# Redesigning a two-helix minibinder against a thermonuclease family protein

The target was a thermonuclease family protein from Actinomycetota, possibly one domain of a longer protein. Thermonucleases are enzymes that cut nucleic acids.

Target sequence: MSVGCSGNLTSQPENSPESAATMFGAGATVTEVVDGDTVVVQVAGRTERVRLIGIDTPEATGGFLPVECFGDEATAFAAALLPVGTEVRLTRDVEARDRYDRLLAYLHRSSDGLFVNLEIAAQGYAEALVIEPNTTHASAFYAAASVARNQGLGLWGHCGSADKVLK

The binder was a 70-residue minibinder that met the target through two helices.

Starting binder sequence: QSEEEEEELIDMLLLLISMIFILIRLYARYVKNGNDEDDRKQLISFAKILIEEYEKFIKYYKKVKRKAKQ

Predicted structure:
């Protein structure tokens, strides 16, 4: 009964590091900005949802969670950085996908190298959110968010705090 | 240098470049606000973190260089 277990591991390419690595390094095209920390791209012939590592934008209108202060503004800011058709480069940290099967990625605009995740935090559209094991750039995200908070940029100046539910 | 090591070096450079753009904006704010003391403290504090990331890059670059010589 258990004799075939090890043999089947080599026949499961969808779960291999090689399969996830194909999504990273290939050019990707933005097809939708869902909200400030979630986008949809076309990459390696596939449509993929991408969760931006390092940040947590306030909840926007149209989701399942209560709308938070500056959520729609964060979505608009991300959309301005990433118009439909924008070419991006996806880079990974340790864990390539979350439990919802979204790609976990750092996004860099191909035209100018803009580190989109970091810029969203630096301009005050997100708090830093660093979740193990994806900690490679933790210090940079905390520093960018701290600059934005101390300067009262974006959500920090308008809302006073992150995660402020609108009523 | 292997292809993976070269990609890691490039990723570290992209981070450093991005942090430099943030530092430039901090400097511009500092000057615009008349060399404000709180802006100065933030500028220096951010520069320290940038230097720490640069030191990580240099350490990794030296590790890759030593490995290539062996």
């Amino acid at each position: 009964m258990s004799v075939g277990c090890s043999g089947n591991l080599t026949s499961q390419p969808e779960n291999s590091p090689e399969s996830a690595a194909t999504m990273f390094g290939a050019g990707a095209t933005v097809t939708e900005v869902v909200d400030g920390d979630t986008v949809v791209v076309q990459v390696a012939g596939r449509t993929e949802r991408v969760r931006l590592i390092g940040i947590d934008t306030p909840e926007a209108t149209g989701g399942f969670l209560p709308v938070e202060c500056f959520g729609d503004e964060a979505t608009a800011f991300a959309a301005a950085l990433l118009p439909v058709g924008t070419e991006v480069r996806l880079t990974r940290d340790v864990e390539a996908r979350d439990r919802y099967d979204r790609l976990l990625a750092y996004l860099h605009r191909s035209s100018d190298g803009l580190f989109v995740n970091l810029e969203i935090a630096a301009q005050g559209y997100a708090e830093a959110l660093v979740i193990e094991p994806n900690t490679t750039h933790a210090s940079a995200f905390y520093a960018a968010a701290s600059v934005a908070r101390n300067q009262g940029l974006g959500l920090w100046g308008h809302c006073g705090s992150a995660d402020k539910v609108l009523k | 240098q292997s292809e993976e090591e070269e990609e890691e070096l490039i990723d570290m450079l992209l981070l450093l470049i991005s942090m430099i753009f943030i530092l430039i904006r901090l400097y511009a704010r500092y000057v615009k606000n008349g060399n404000d003391e709180d802006d100065r403290k933030q500028l220096i504090s951010f520069a320290k973190i940038l230097i720490e990331e640069y030191e990580k890059f240099i350490k990794y670059y030296k590790k890759v260089k030593r490995k290539a010589k062996q």

The site combined a helical surface with a more polar edge. The target's helices offered Leu118, Ala122, Ala140, Ala143 and Val147, with Glu119 and Asn150 among them. Strand residues Arg89, Thr91 and His108 and loop residues Phe115 and His137 lay alongside.

In the starting model, the binder's first helix placed Asp11 in a salt bridge with the target's Arg89 and Arg25 in another with its Glu119. Between them, Leu14, Leu15, Ser18, Met19 and Ile22 covered His108, Phe115 and the nearby helices. The second helix added Gln42, Phe46 and Ile49.

Every structure here, and every effect on binding, was computed rather than measured. Whether any of these designs really binds is unknown. Each step below was compared with the template, meaning the best design so far.

## Leucine 15 to methionine, isoleucine 49 to leucine

Carrying leucine 15 to methionine and isoleucine 49 to leucine, the binder was predicted to form a far weaker interaction with the target than the template did, so the template stayed. Leu15 had rested against the target's Phe115, His137 and Ala140, and Ile49 against its Ser139 and Ala143. The model could not place the variant reliably, so its new contacts cannot be read. Both mutations kept a nonpolar side chain but changed its shape, which may have disturbed a close fit.

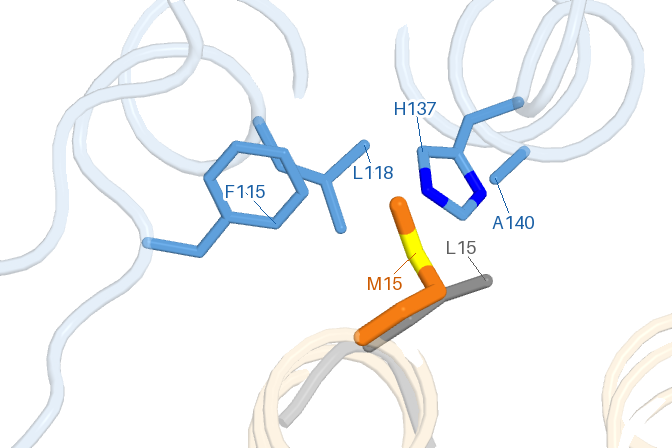
Leucine 15 to methionine, with the old side chain in gray, the new one in orange and the target's Phe115, Leu118, His137 and Ala140 in blue. Here and below, any dashes link polar atoms that lie close in one sampled model; some don't hold up in repeat predictions, and the text doesn't count them.

## Leucine 14 to lysine, arginine 25 to histidine

With leucine 14 changed to lysine and arginine 25 to histidine, the binder was likely much looser than the template, which was kept. Leu14 had sat on the target's His108, while Arg25 had paired with its Glu119. No dependable placement came back for the variant. One mutation put a charge where a nonpolar side chain had been. The other replaced a positive charge with a shorter side chain that is mostly neutral near physiological pH, probably a poorer partner for Glu119.

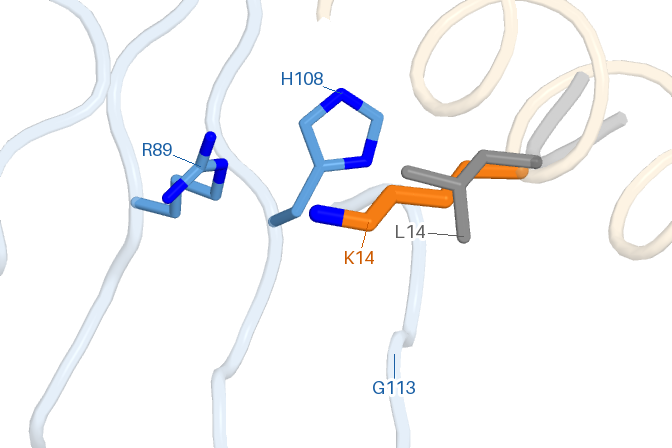
Leucine 14 to lysine, shown with the target's Arg89, His108 and Gly113.

## Serine 18 to glutamate, isoleucine 22 to valine

Serine 18 to glutamate together with isoleucine 22 to valine was likely a large setback, and neither mutation was kept. Ser18 had been a small neighbor to the target's Phe115, and Ile22 had covered its Leu118 and Ala122. The variant's position on the target was too uncertain to interpret. A larger, charged side chain probably suited the aromatic Phe115 poorly, while valine offered slightly less nonpolar surface than isoleucine. The step cannot separate the two effects.

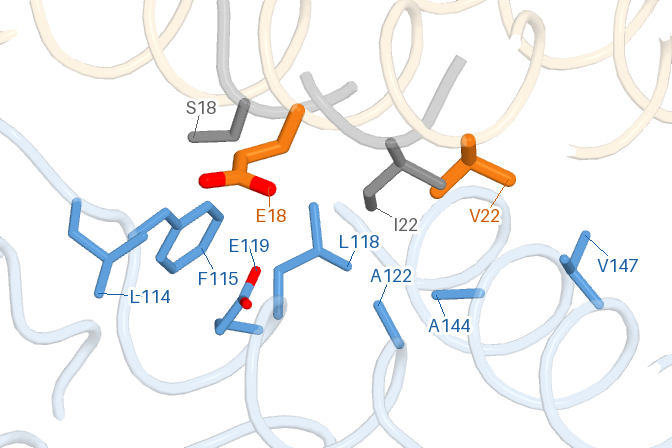
Serine 18 to glutamate and isoleucine 22 to valine, with the target's Leu114, Phe115, Leu118, Glu119, Ala122, Ala144 and Val147.

## Glutamate 7 to methionine, methionine 19 to glutamine

For glutamate 7 to methionine with methionine 19 to glutamine, the predicted binding outlook was strongly negative, and the template stood. Position 7 went from grazing the target's Arg89 to lying against it. Met19 had rested on the target's Ala140, whereas Gln19 made only slight contact with Ala140 and Leu118. Elsewhere, the binder's Glu53 gained a hydrogen bond to the target's His137, and Lys56 one to the backbone of Thr136. These gains evidently did not compensate. A polar side chain facing alanine and leucine is one plausible reason.

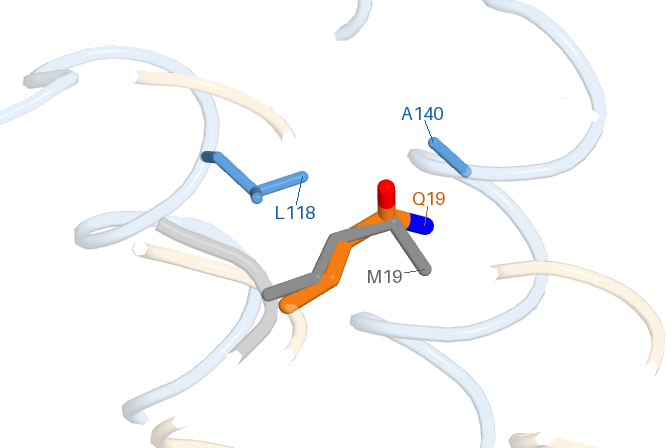
Methionine 19 to glutamine, beside the target's Leu118 and Ala140.

## Arginine 29 to glutamine, phenylalanine 46 to methionine

As far as binding the target went, arginine 29 to glutamine plus phenylalanine 46 to methionine was predicted to be highly detrimental, and the template did not change. Arg29 had lain along the target's Gln151, and Phe46 had filled the space over its Ala143 and Val147. The variant had no well-defined placement, so the loss cannot be traced to one contact. Methionine is nonpolar but lacks phenylalanine's broad ring, which may have left the target's helical surface less well covered.

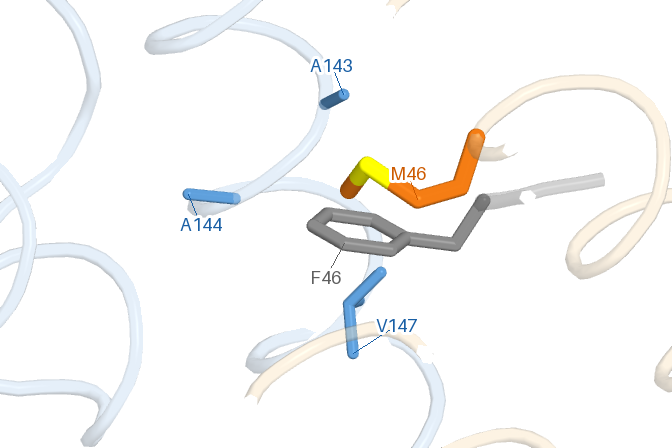
Phenylalanine 46 to methionine, near the target's Ala143, Ala144 and Val147.

## Glutamate 7 to isoleucine, isoleucine 49 to alanine

Carrying glutamate 7 to isoleucine and isoleucine 49 to alanine, the binder was modelled as interacting far more weakly than the template, so both were dropped. Ile7 left the vicinity of the target's Arg89 and settled against its Gly25. Ala49 kept only faint contact with the target's Ser139 and Ala143, where Ile49 had made fuller contact. New hydrogen bonds ran from the binder's Glu52 to the target's Ser139 and from Glu53 to His137. They did not rescue the prediction, perhaps because alanine was too small to replace the lost nonpolar contact.

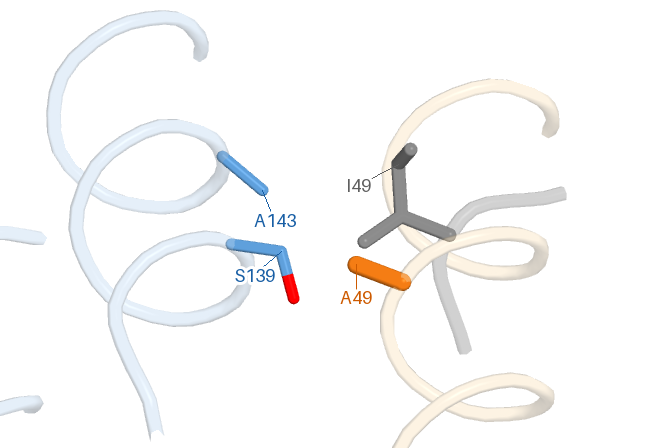
Isoleucine 49 to alanine, with the target's Ser139 and Ala143.

## Arginine 25 to methionine, glutamate 53 to aspartate

With arginine 25 changed to methionine and glutamate 53 to aspartate, the binder was likely much looser than the template, which remained in place. Arg25 had formed the salt bridge with the target's Glu119, while Glu53 had only skimmed its Ser139. The variant was not placed with confidence. Methionine has a long side chain but no charge, so it could not restore the salt bridge. That is the likelier source of trouble, though the shorter acid at position 53 was not tested alone.

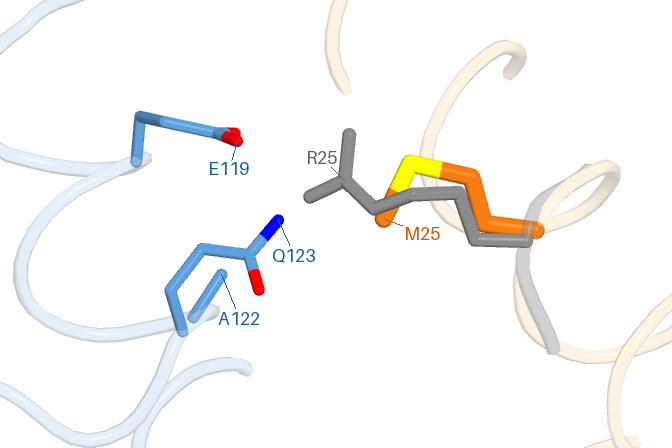
Arginine 25 to methionine, with the variant laid onto the earlier design's pose beside the target's Glu119, Ala122 and Gln123.

## Isoleucine 17 to glutamine, glutamine 42 to isoleucine

Isoleucine 17 to glutamine with glutamine 42 to isoleucine was likely an improvement, and both mutations were carried into a new template. Ile17 had made no lasting contact with the target, but Gln17 used its side chain to hydrogen-bond the backbone of the target's Asp112. Gln42 had touched only the target's Asn150, whereas Ile42 lay against both Asn150 and Val147. The binder's Ser18 lost its contact with Phe115. Each new side chain seemed to suit its surroundings, polar at 17 and nonpolar at 42, but their shares of the gain are unknown.

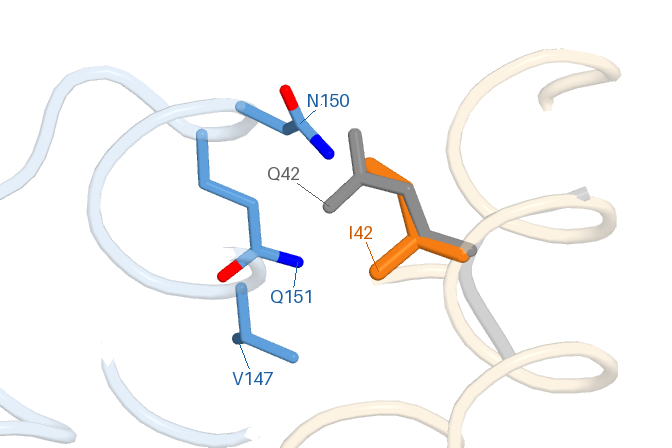
Glutamine 42 to isoleucine, against the target's Val147, Asn150 and Gln151.

## Glutamate 7 to serine, arginine 25 to glutamate

For glutamate 7 to serine and arginine 25 to glutamate, the predicted binding outlook was strongly negative, and the new template was retained. Ser7 still only brushed the target's Arg89. At position 25, the salt bridge with the target's Glu119 gave way to a hydrogen bond with its Gln123. The reversed charge now lay near the acidic Glu119, so repulsion is a reasonable inference.

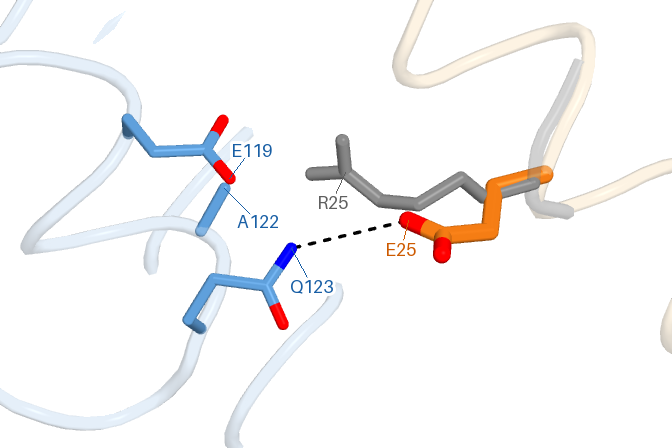
Arginine 25 to glutamate, near the target's Glu119, Ala122 and Gln123.

## Leucine 15 to phenylalanine, arginine 25 to histidine

As far as binding the target went, leucine 15 to phenylalanine with arginine 25 to histidine was predicted to be highly detrimental, leaving the template as it was. In that template, Leu15 touched the target's Phe115 and His137, and Arg25 paired with Glu119. The variant could not be positioned reliably. Phenylalanine may have been too bulky for leucine's place, and histidine again gave up a dependable positive charge. Either could have contributed.

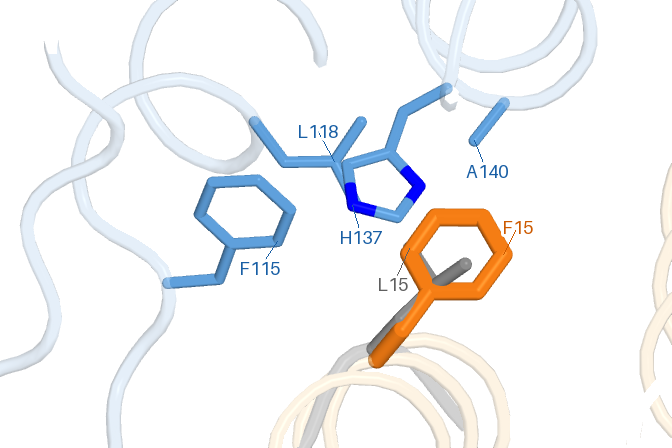
Leucine 15 to phenylalanine, with the variant laid onto the earlier design's pose near the target's Phe115, Leu118, His137 and Ala140.

## Aspartate 11 to tyrosine, arginine 25 to valine

Carrying aspartate 11 to tyrosine and arginine 25 to valine, the binder was expected to interact far more weakly than the template, and neither mutation went forward. Asp11 had held the target's Arg89 in a salt bridge and also touched Thr91, while Arg25 had held Glu119. The variant's pose was not trustworthy. Since both replacements were uncharged, neither salt bridge could form, a plausible reason for so large a drop.

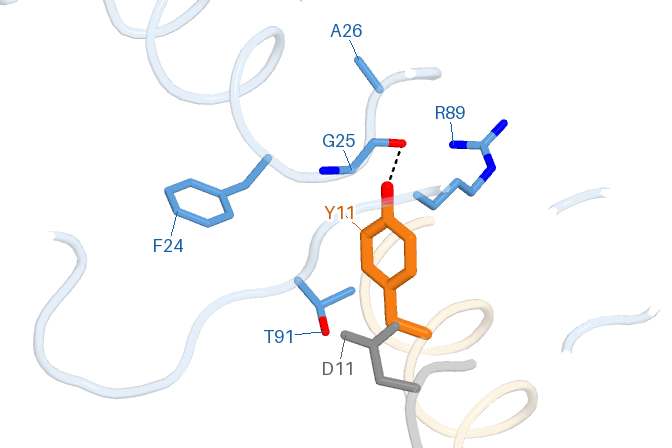
Aspartate 11 to tyrosine, with the target's Phe24, Gly25, Ala26, Arg89 and Thr91.

## Aspartate 11 to lysine, isoleucine 42 to valine

With aspartate 11 changed to lysine and isoleucine 42 to valine, the binder was likely on par with the template, which was kept unchanged. Lys11 gave up the salt bridge with the target's Arg89 but stayed against Thr91, and its side chain gained a hydrogen bond to the backbone of Arg92. Val42 kept the contacts with the target's Val147 and Asn150. The new hydrogen bond may have offset the lost salt bridge, and valine appeared to be a workable nonpolar substitute at 42.

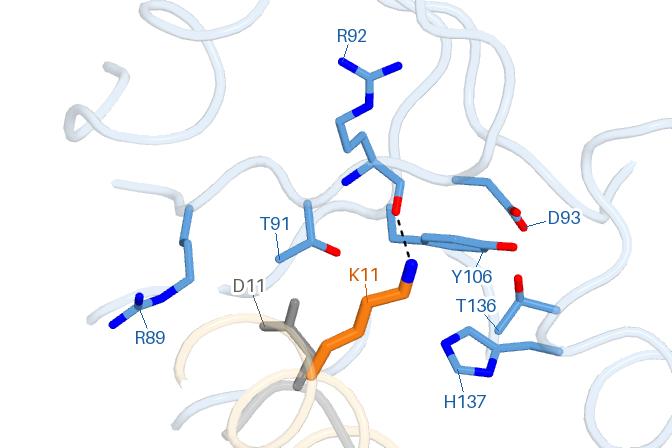
Aspartate 11 to lysine, among the target's Arg89, Thr91, Arg92, Asp93, Tyr106, Thr136 and His137.

## Glutamate 7 to glutamine, leucine 14 to alanine

Glutamate 7 to glutamine with leucine 14 to alanine was likely a large setback, so the template was unchanged. Gln7 made the same marginal contact with the target's Arg89 as Glu7 had. Leu14 had covered the target's His108 and Gly113, but Ala14 only lightly met His108 and no longer reached Gly113. The lost nonpolar bulk at 14 fits the result, although the loss of charge at 7 may also have mattered.

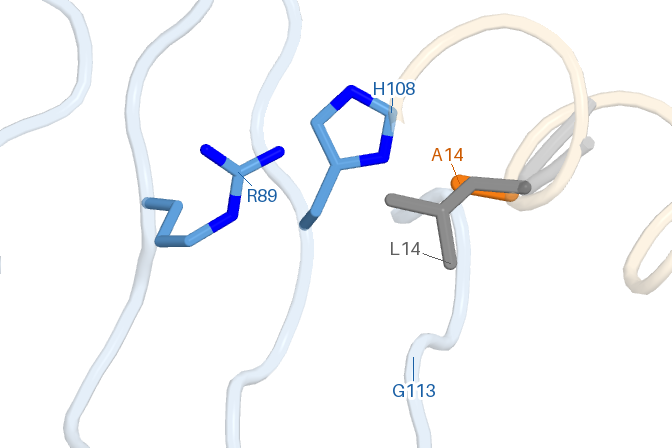
Leucine 14 to alanine, beside the target's Arg89, His108 and Gly113.

## Arginine 25 to serine, isoleucine 42 to tyrosine

For arginine 25 to serine and isoleucine 42 to tyrosine, the predicted binding outlook was strongly negative, and the template held. Arg25 had paired with the target's Glu119, and Ile42 had rested on its Val147 and Asn150. No reliable arrangement emerged for the variant. Serine is short and uncharged, so it could not replace the salt bridge. Tyrosine's much larger ring may also have fitted badly, but this step cannot isolate it.

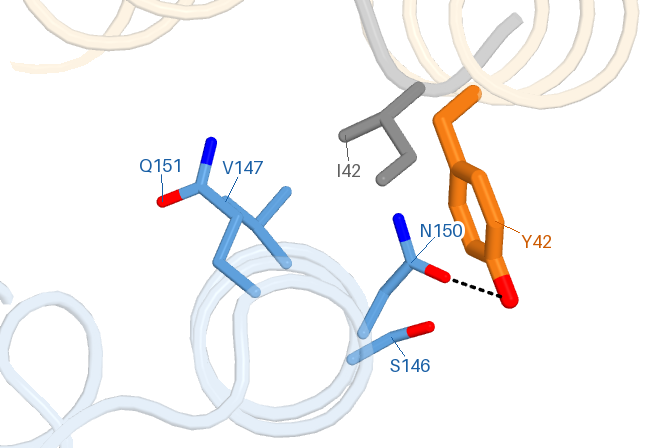
Isoleucine 42 to tyrosine, near the target's Ser146, Val147, Asn150 and Gln151.

## Aspartate 11 to isoleucine, arginine 29 to glutamine

As far as binding the target went, aspartate 11 to isoleucine plus arginine 29 to glutamine was predicted to be highly detrimental, and the template was kept. Ile11 still touched the target's Thr91 and added His108, but it lost the salt bridge with Arg89. Gln29 made much slighter contact with the target's Gln151 than Arg29 had. Extra nonpolar contact apparently did not make up for the lost polar interaction at 11 and the reduced reach at 29.

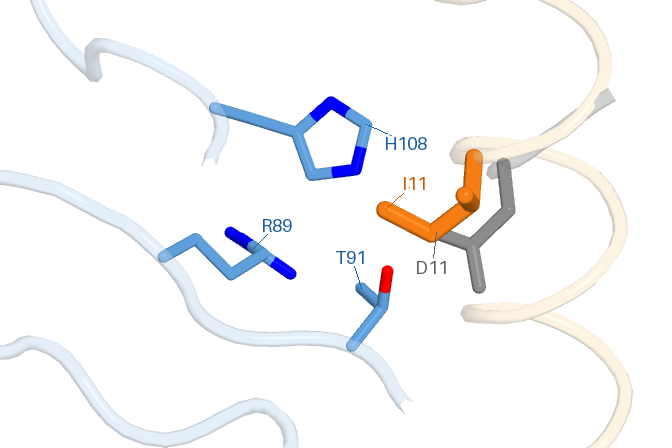
Aspartate 11 to isoleucine, with the target's Arg89, Thr91 and His108.

## Phenylalanine 21 to glutamine, isoleucine 49 to valine

Carrying phenylalanine 21 to glutamine and isoleucine 49 to valine, the binder was predicted to form a stronger interaction with the target than the template did, and both mutations were carried forward. Phe21 had made no lasting contact with the target, and Gln21 only just reached its Leu114. Val49 preserved the contacts with the target's Ser139 and Ala143. These small changes do not fully explain the gain, nor do they show which mutation produced it.

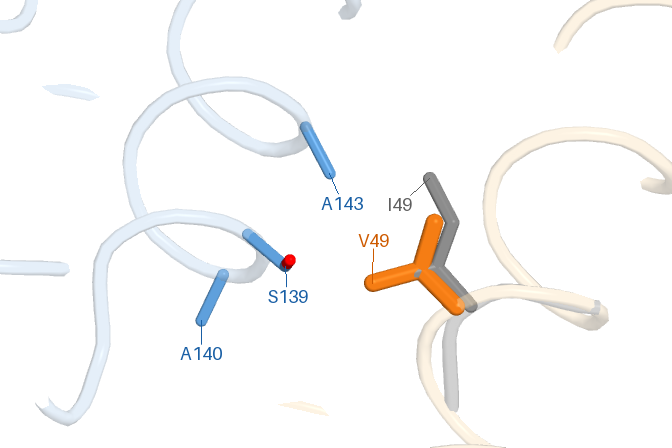
Isoleucine 49 to valine, against the target's Ser139, Ala140 and Ala143.

## Leucine 14 to glycine, arginine 29 to lysine

With leucine 14 changed to glycine and arginine 29 to lysine, the binder was likely much looser than the template, which stayed. Gly14 lost contact with the target's His108 and Gly113, while Lys29 remained against Gln151. The binder's Ser18 moved onto the target's Phe115, but Gln17 lost its hydrogen bond to the backbone of Asp112. With no side chain beyond a hydrogen, glycine could not fill leucine's place, the most visible loss here.

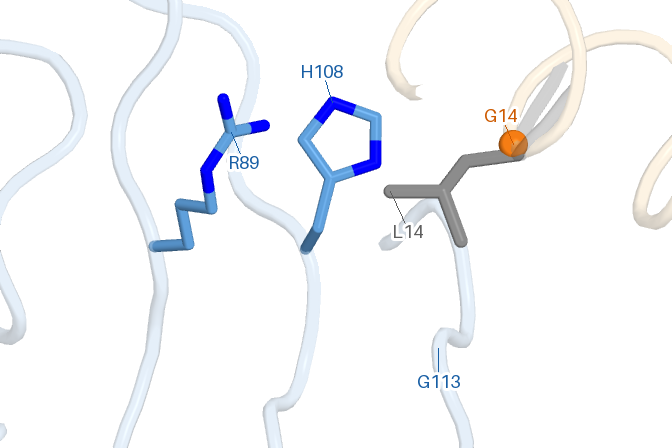
Leucine 14 to glycine, beside the target's Arg89, His108 and Gly113.

## The final design

The best design overall was the template from the step that introduced Gln21 and Val49. It also carried Gln17 and Ile42, and it was predicted to bind far better than the starting design.

Final binder sequence: QSEEEEEELIDMLLLLQSMIQILIRLYARYVKNGNDEDDRKILISFAKVLIEEYEKFIKYYKKVKRKAKQ

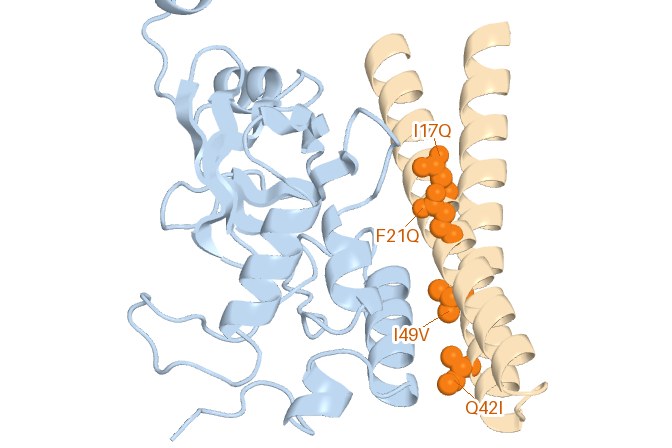
The whole final complex, with the target in pale blue, the binder in pale orange and the side chains that differ from the start as orange spheres.

## What this target wants from a binder

The predictions favor a first helix with charged or polar contacts around a nonpolar center. Arginine at 25, facing the target's Glu119, is the most consistent preference: histidine, methionine, glutamate, valine and serine all came with large predicted losses, though always alongside another mutation. At 11, aspartate pairs with the target's Arg89. Lysine also looked workable, while isoleucine and tyrosine appeared in much weaker variants.

Leucine is favored at 14, over the target's His108 and Gly113, and at 15, near Phe115. Lysine, alanine and glycine at 14 fared badly, as did methionine and phenylalanine at 15, again in paired changes. Glutamine at 17 suits the exposed backbone of Asp112.

On the second helix, 42 favors a mid-sized nonpolar side chain, isoleucine or valine, against the target's Val147 and Asn150. At 49, valine or isoleucine seems to suit Ser139 and Ala143 better than leucine or alanine. Phenylalanine at 46 and arginine at 29 are sensible to keep, with less certainty.

The main things to avoid are removing the positive charge at 25, shrinking or charging position 14, and assuming that new hydrogen bonds at the edge will repay losses in the center. Because mutations were made in pairs, single changes would be the clearest next test of these preferences.